# What a nanobody needs to hold the polar strands and loops of a YceI-like protein

The target is a lipid/polyisoprenoid-binding YceI-like domain-containing protein, and the sequence shown may be one domain of it. The binder is a nanobody of 124 residues. Numbering simply runs along each chain, with no antibody scheme.

Target: MFKTLAIAGLSLSSVVMSNAAHADWQLVNDKSQLSFVSIKKDAIAEAHHFTNIEGKLSERGTFSVNVDLTSAETLIPIRNERLTQFVFEAAKFPSAILTADLSAQLNTIKQPGQYVLKDLEAELDFHGNKKPLKINVLVSSAENGDLSVSSFSPVIVNSEDFGVTEGVKKLQQLAGLPSVATAVPVTFALTLKKQ

Starting design: QVQLQESGGGLVQAGESLRLSCAASGGTLSRYIMGWFRQAPGKEREFVASIIWDFGITYAMDFVKGRFTISRDNSKNTLYLQMNSLKPEDTAVYYCAAGRRFAVLSNEENYDYWGQGTQVTVSS

Here is the predicted structure of the unmutated complex.
């Protein structure tokens, strides 16, 4: 039996499969931000962000956000470098990846409106550690099918859970600071354009 | 658009040193992570070391840590791998690679540009 199934099965049906592999929503980097807060000297809070993030939501409800850990921006160049080297170790772990399965919510959040999703199950892969998280998000669905996804409450990232506490202490030492908090609030406002 | 060319390979005795170079042309390496990979005969290509071009921050795998040093010269647009205390098991074709994607560094699919490779042979 001539098994040319790769050509016939993939070439013509692949027109439909190519569309099915396309992400239904893609994050617009310039209209999105993910921020984290550092606290030094017990009381001095500063907000920072990453300048390069990516994200997508598939037609099956697979949601992901990929954070370029080399893109941390604190407005202090040496601090950016020290975070990248000692906290993120981004030459080894260049990205943080959050994933969530929204298949159960997808048909609801596609309709125009605002939806609060509390205790959404997610997984954060950061510094070589994959940990489950529960996050609270507000989803706003526009008439044109675009989505915005924002933190309804901050996500708290504990340095110990991801093996970065020693890196935070190294940063504290290099900066000559008496203290730096190891629990880190994270907020986000993400724009997802319908494809 | 970025083109990478390795050089500096050759035949050496165990315990000796070599420095590999990887010259980049046709584009800027800003925001790139550069890596060295190697492929021994009959084996899959394996990750050796990486450098964040903009910062010069490096990582090396344990099997070469302390012996191999990755570095770069921004003015020459050139990546280096200094290989000291070479062993016969370091015999391989060495490849440099450049990637702007921020996924797993050891995954070859995350590197957009590759050199042709340079042979390193370490005799006992």
């Amino acid at each position: 039996m001539f098994k040319t199934l790769a050509i016939a099965g993939l070439s013509l049906s692949s027109v439909v499969m190519s569309n099915a592999a396309h992400a239904d929503w893609q994050l617009v980097n310039d209209k999105s931000q993910l921020s984290f807060v550092s606290i030094k000297k017990d009381a001095i809070a500063e907000a920072h962000h990453f300048t390069n993030i990516e994200g997508k939501l598939s037609e099956r409800g697979t949601f992901s956000v990929n954070v370029d850990l080399t893109s941390a921006e604190t407005l202090i160049p040496i601090r950016n470098e020290r975070l990248t080297q000692f906290v993120f170790e981004a030459a080894k772990f260049p990205s943080a990846i959050l994933t969530a399965d929204l298949s159960a919510q997808l048909n609801t959040i596609k309709q125009p409106g605002q939806y609060v999703l509390k205790d959404l199950e997610a997984e954060l892969d950061f510094h070589g550690n994959k940990k489950p998280l529960k996050i609270n998000v507000l989803v706003s669905s526009a008439e044109n099918g675009d989505l915005s996804v924002s933190s309804f409450s901050p996500v708290i990232v504990n340095s110990e859970d991801f093996g970065v506490t020693e890196g935070v202490k190294k940063l504290q030492q290099l900066a000559g600071l008496p203290s730096v908090a190891t629990a880190v609030p994270v907020t986000f406002a993400l724009t997802l354009k319908k494809q | 658009q970025v083109q990478l060319q390795e050089s500096g390979g050759g035949l050496v005795q165990a315990g000796e040193s070599l420095r590999l170079s990887c010259a980049a042309s046709g584009g800027t390496l800003s925001r790139y992570i550069m890596g060295w990979f190697r492929q021994a005969p009959g084996k899959e290509r394996e990750f050796v070391a990486s450098i964040i071009w903009d910062f010069g921050i490096t990582y090396a795998m344990d099997f070469v840590k302390g012996r191999f040093t990755i570095s770069r010269d921004n003015s020459k647009n050139t990546l280096y791998l200094q290989m000291n205390s070479l062993k016969p098991e370091d015999t391989a074709v060495y490849y440099c690679a450049a990637g702007r994607r921020f996924a797993v560094l050891s995954n070859e699919e995350n590197y957009d540009y590759w050199g042709q490779g340079t042979q390193v042979t370490v005799s006992s």

The starting nanobody sits across a helix, neighbouring strands and the loops beside them. In CDR2, F55 and I57 lie on the target's helix residues E81, T84 and Q85, while S50, I52 and Y59 meet the loop around A91 and K92. I33 in CDR1 touches the target's P94. In CDR3, F102 covers a largely polar strand patch (N52, E54, N66, V67, D68, S95) and L105 rests on K92.

The structures are computed, and every verdict on binding comes from a score calculated on a predicted interface; nothing here has been measured. Each variant is built on the working design, meaning the best one so far, and replaces it only if predicted to bind better.

## 1. Variant F55H/F102S

Two aromatic side chains change at once. F55 in CDR2 packs against the target's E81 and T84; F102 in CDR3 spans the strand patch and makes a backbone H-bond to S95. Predicted binding is greatly reduced, and the starting design stays the working design. The variant has no reliably modelled position, so its new contacts are unknown. Losing two large aromatic surfaces together is a likely reason, though neither edit can be blamed alone.

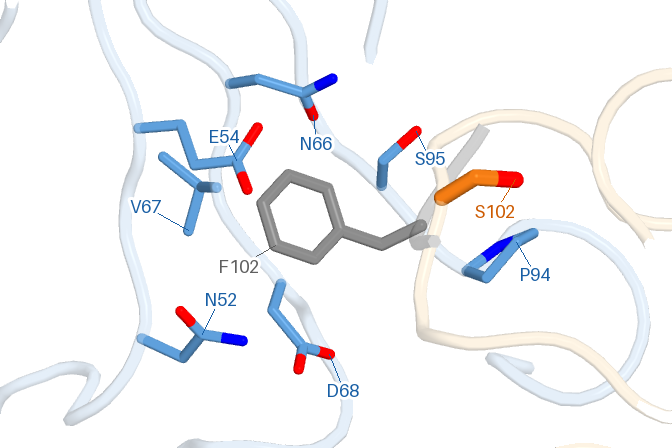
F102S laid onto the earlier design's pose, with the old side chain gray, the new one orange and target residues including N52, E54, N66 and D68 blue. In every panel, a dashed line is a polar contact in that particular model; the discussion ignores those that don't recur across predictions.

## 2. Variant Y59W/A103S

Y59, in CDR2, lies on the target's A91 and K92. A103, in CDR3, makes only marginal contact with P94 and S95. The pair is expected to hurt, and the working design is unchanged. Again the model places the variant too uncertainly to read contacts. Tryptophan's extra bulk may fit poorly beside A91, but the serine changed too.

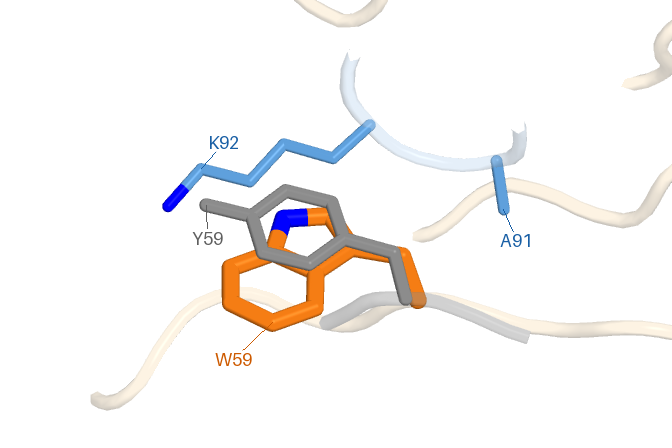
Y59W beside the target's A91 and K92.

## 3. Variant I57L

This single edit swaps one greasy side chain for another of equal size and different branching. I57, in CDR2, packs on the target's T84 and Q85. Predicted affinity falls sharply, so isoleucine stays. With no dependable pose, the contacts cannot explain so large a drop; the change in side-chain shape is the only obvious suspect.

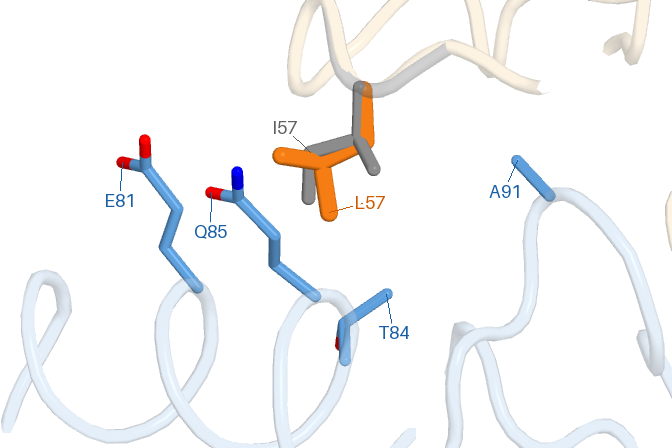
I57L laid onto the earlier design's pose, near the target's E81, T84, Q85 and A91.

## 4. Variant I57L/F102S

The same leucine now comes with serine at 102. Before the edits, I57 touches the target's T84 and Q85, and F102 covers the strand patch. This variant is expected to hurt badly, and it is dropped. Its pose is not trustworthy either. Serine is far too small to cover what phenylalanine covers, which probably contributes, but I57L is already predicted to be costly by itself.

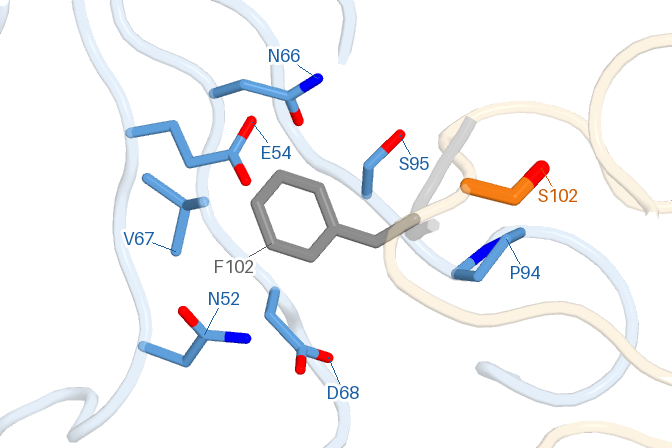
F102S laid onto the earlier design's pose, over target residues including N52, E54, N66 and S95.

## 5. Variant Y59H

Here Y59 changes alone, giving up its contacts with the target's A91 and K92 for whatever histidine can make. Predicted binding is much reduced, and tyrosine remains in the working design. The model offers no firm placement for H59. A smaller ring that can carry positive charge is probably a weaker partner for a lysine.

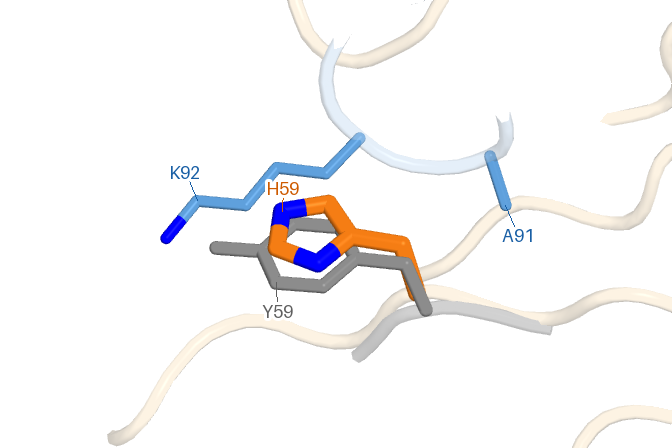
Y59H laid onto the earlier design's pose, beside the target's A91 and K92.

## 6. Variant Y111W

Y111 sits late in CDR3 and has no steady contact with the target. The edit exchanges one large aromatic for a larger one. Predicted affinity rises by a wide margin, and Y111W is carried forward in a new working design. W111 does not touch the target steadily either, so the contacts do not explain the gain; an indirect effect within the nanobody is possible.

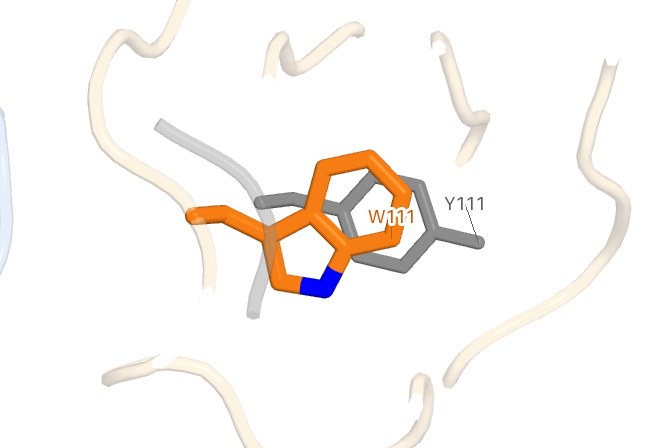
Y111W in CDR3, with no target residue close enough to be drawn.

## 7. Variant I33L/D112E

I33, in CDR1, now only grazes the target's P94, and D112, in CDR3, has no steady target contact. Both edits are conservative: one greasy residue for another, one acid for another. Predicted binding is essentially unchanged, and the working design stands. L33 packs more fully on P94, while E112 still reaches nothing. The extra greasy contact is probably too small to matter.

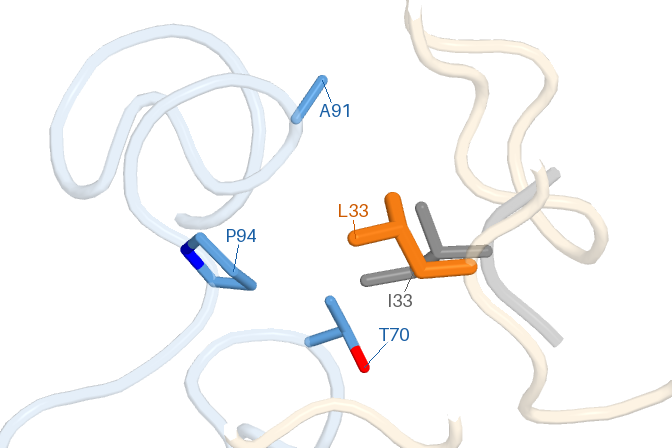
I33L near the target's T70, A91 and P94.

## 8. Variant I57L/F102S

This pair returns, now on the background carrying W111. I57 still packs on the target's T84 and Q85, and F102 still covers the strand patch. Once more the variant is expected to hurt severely, and it is not kept. This time there is a pose to read, and it has shifted: L57 keeps only Q85, S102 merely brushes P94 and S95, and F55 picks up T70. The small serine probably leaves the strand patch uncovered.

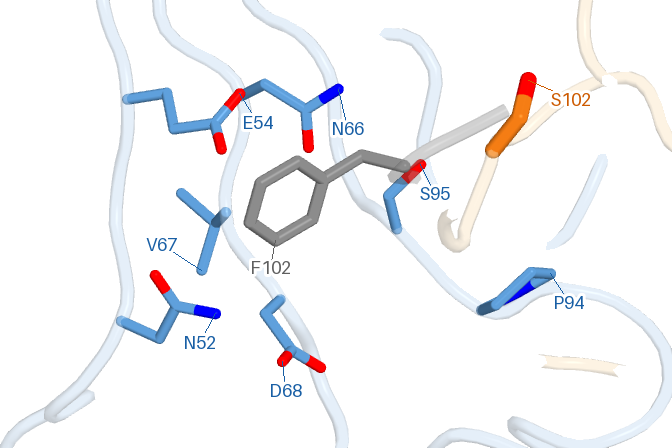
F102S over the target's strand patch, including N52, E54, N66 and D68.

## 9. Variant I57F/F102R

Position 57 gains an aromatic ring while 102 trades its ring for a positive charge. The old residues touch, respectively, the target's T84 and Q85, and the strand patch. Predicted binding is reduced, and the working design holds. F57 does add E81 to its contacts, and A103 gains I97, but R102 keeps only a faint touch on P94 and S95 as the pose shifts. The added helix contact probably does not repay the lost strand contacts.

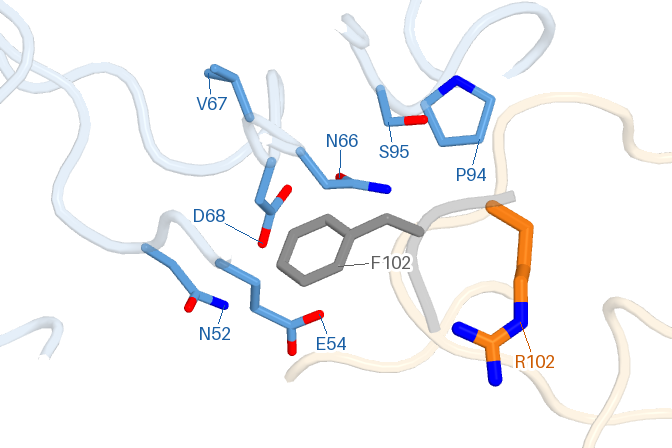
F102R over the target's strand patch, including N52, E54, N66 and D68.

## 10. Variant A103S/V104N

Both edits place a polar side chain in CDR3. A103 barely reaches the target's P94 and S95, and V104 has no steady contact. Predicted affinity rises, and both edits join the working design. S103 itself only skims I97 and N104 touches nothing steadily, yet the pose shifts: R101 now packs on E54, and F102 makes a backbone H-bond to N66 while leaving D68. The benefit may come from this resettling of the loop, and the two edits cannot be separated.

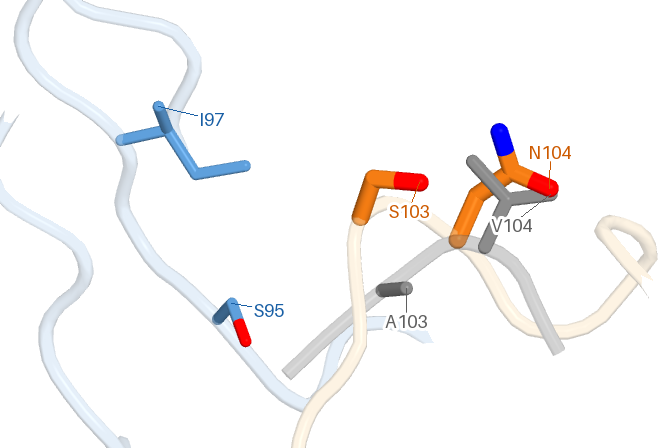
A103S and V104N near the target's S95 and I97.

## 11. Variant F55S

F55 changes alone, removing the ring that packs on the target's E81 and T84. The variant is expected to hurt greatly, and phenylalanine stays. S55 just grazes E81. S103 gains packing on I97, but F102 loses its backbone H-bond to N66. Serine is probably too small to replace the ring's contact with the helix.

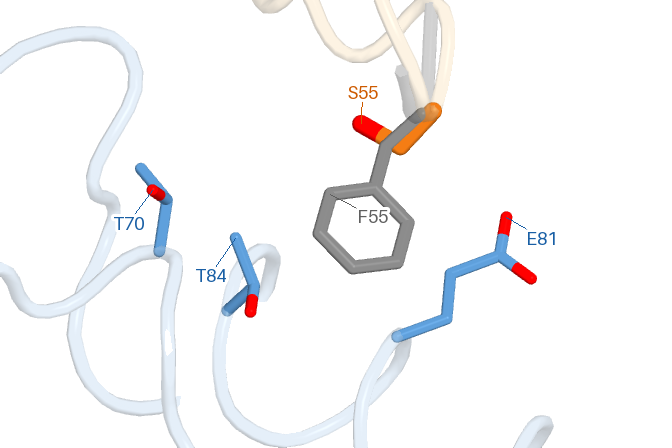
F55S near the target's T70, E81 and T84.

## 12. Variant I57L/R101F

I57 packs on the target's T84 and Q85. R101, in CDR3, holds a salt bridge with E54. The edits bring back leucine at 57 and replace the arginine with an aromatic. Predicted binding is about the same, so the working design does not change. L57 keeps both old contacts, F101 spreads over N52, I53, E54, N66 and D68, and R31 gains an H-bond to T51. Broad aromatic packing probably offsets the lost charge pairing.

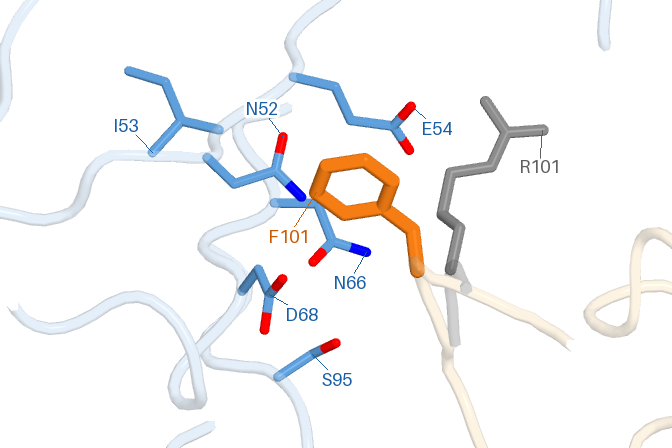
R101F over the target's N52, I53, E54, N66, D68 and S95.

## 13. Variant R101F/L105V

R101F appears again, this time with a trimmed side chain at 105. R101 pairs with the target's E54, and L105 packs on K92 and P94. Predicted binding is improved, and both edits enter the working design. F101 covers the same five strand residues and adds a backbone H-bond to N66, replacing the one F102 made. V105 keeps its packing and gains a backbone-to-backbone H-bond with K92. R31 and Y59 add H-bonds to T70 and K92, and F55 reaches T70. More contact on several fronts fits the gain, whose share per edit is unknown.

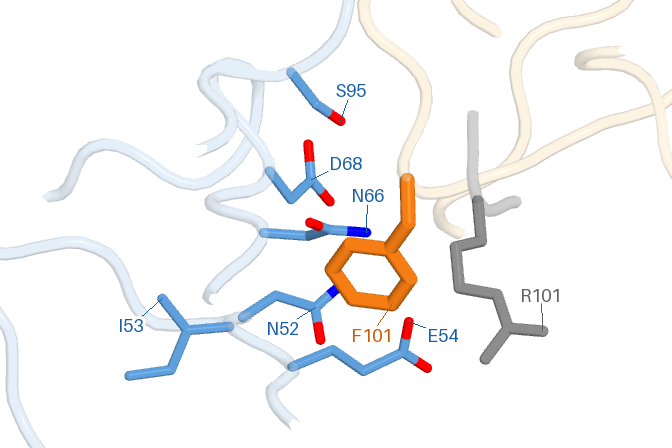
R101F over the target's N52, I53, E54, N66, D68 and S95.

## 14. Variant F101L

F101 alone becomes leucine, giving up the ring that covers the target's N52, I53, E54, N66 and D68. Predicted affinity barely moves, and the working design keeps phenylalanine. L101 loses N52 and I53 but retains the rest, including the backbone H-bond to N66, while R100 forms a salt bridge with E54. That new charge pairing may compensate for the smaller greasy surface.

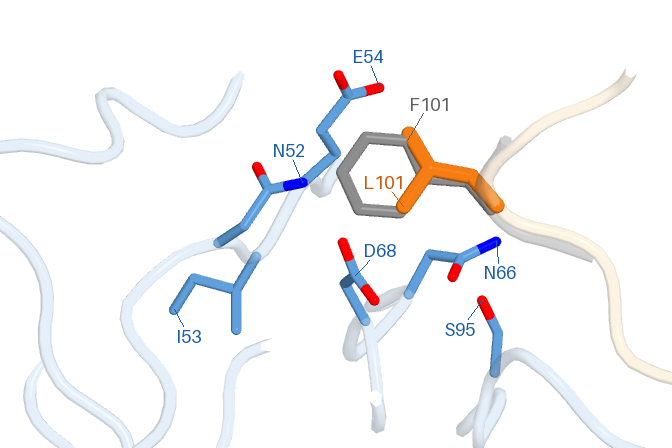
F101L over the target's N52, I53, E54, N66, D68 and S95.

## 15. Variant S103R

S103 now packs on the target's I97 and H-bonds to D125. The edit puts a long, positively charged side chain there. It is expected to hurt, and serine is retained. R103 does form a salt bridge with D125 and still packs on I97, so the listed contacts do not explain the loss; the cost of fitting a much larger side chain is one possibility.

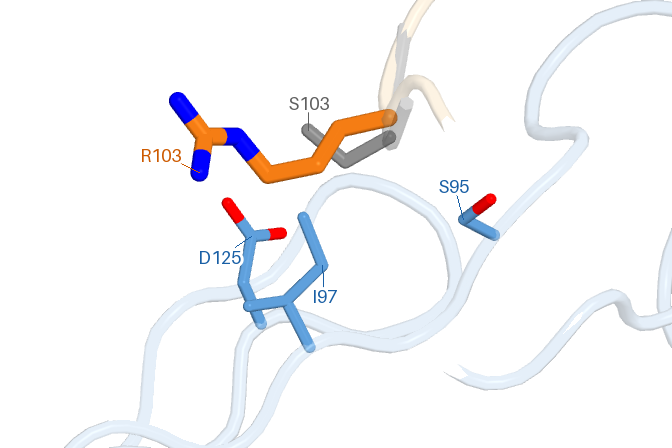
S103R near the target's S95, I97 and D125.

## 16. Variant I33M/F101Y

I33 packs on the target's P94, and F101 covers its five strand residues. One edit brings a longer, flexible side chain, the other adds a hydroxyl to the ring. Predicted binding is reduced, and neither edit is kept. M33 adds A91, but Y101 holds only E54 and N66, and R31 loses its salt bridge with D68 and its H-bond to T70. The lost charge pairing probably matters, whichever edit causes it.

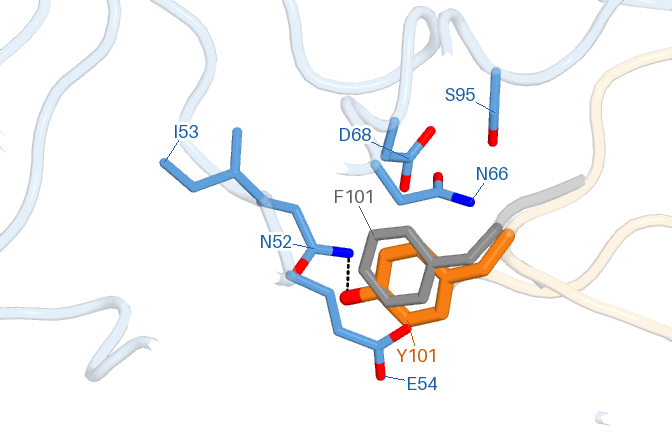
F101Y over the target's N52, I53, E54, N66, D68 and S95.

## 17. Variant R31A/F101V

R31, in CDR1, forms a salt bridge with the target's D68, H-bonds to T70 and packs on S71. F101 covers the strand patch. Both side chains shrink. Predicted affinity falls steeply, and the working design stands. A31 has no steady target contact, V101 keeps only N66, and S103 loses I97. Removing a charge partner and much of an aromatic surface together probably accounts for the drop, without showing which matters more.

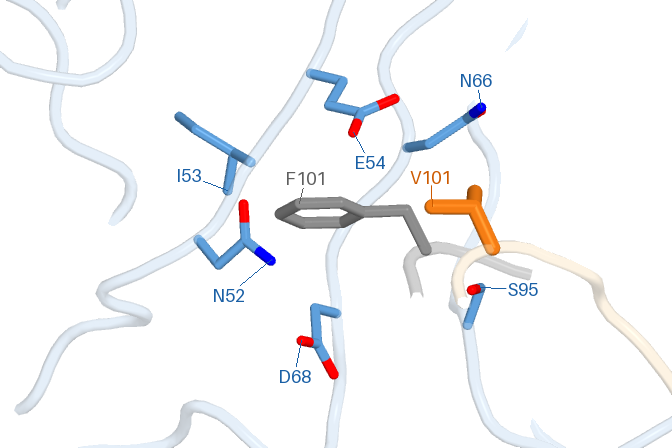
F101V over the target's N52, I53, E54, N66, D68 and S95.

## The final design

The best design carries Y111W, A103S, V104N, R101F and L105V, and is predicted to bind far better than the start.

Final design: QVQLQESGGGLVQAGESLRLSCAASGGTLSRYIMGWFRQAPGKEREFVASIIWDFGITYAMDFVKGRFTISRDNSKNTLYLQMNSLKPEDTAVYYCAAGRFFSNVSNEENWDYWGQGTQVTVSS

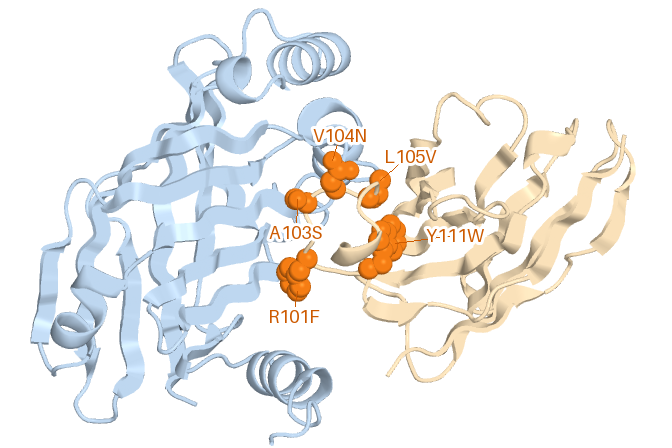
The whole final complex, with the target pale blue, the binder pale orange and the side chains that differ from the start shown as orange spheres.

## What this target wants from a binder

Against the target's helix, the predictions favor a large aromatic at 55: serine alone there is predicted to be very costly. Isoleucine is the safer choice at 57, although leucine, costly alone in the starting design, is tolerated later alongside R101F. Tyrosine suits the A91 and K92 loop at 59; histidine is strongly disfavored, and tryptophan was tried only with A103S.

Over the polar strands, the predictions favor a broad greasy side chain at 101. Phenylalanine and leucine score alike, while tyrosine and valine fare worse only in company with other edits. Phenylalanine at 102 looks worth keeping, since serine and arginine appear only in losing pairs. In the final model it packs on P94 and makes backbone H-bonds with S95, while F101 covers the strand patch.

Around these, an arginine at 31 can pair with the target's D68, a small polar serine at 103 is preferred to arginine, and valine at 105 works beside K92 and P94. Small greasy residues at 33 appear interchangeable, at least between isoleucine and leucine. Tryptophan at 111 is strongly favored for reasons the contacts do not reveal.

What to avoid, by these predictions, is shrinking the aromatics that cover the helix and strands, or assuming that a new salt bridge, such as R103 with D125, will pay for itself.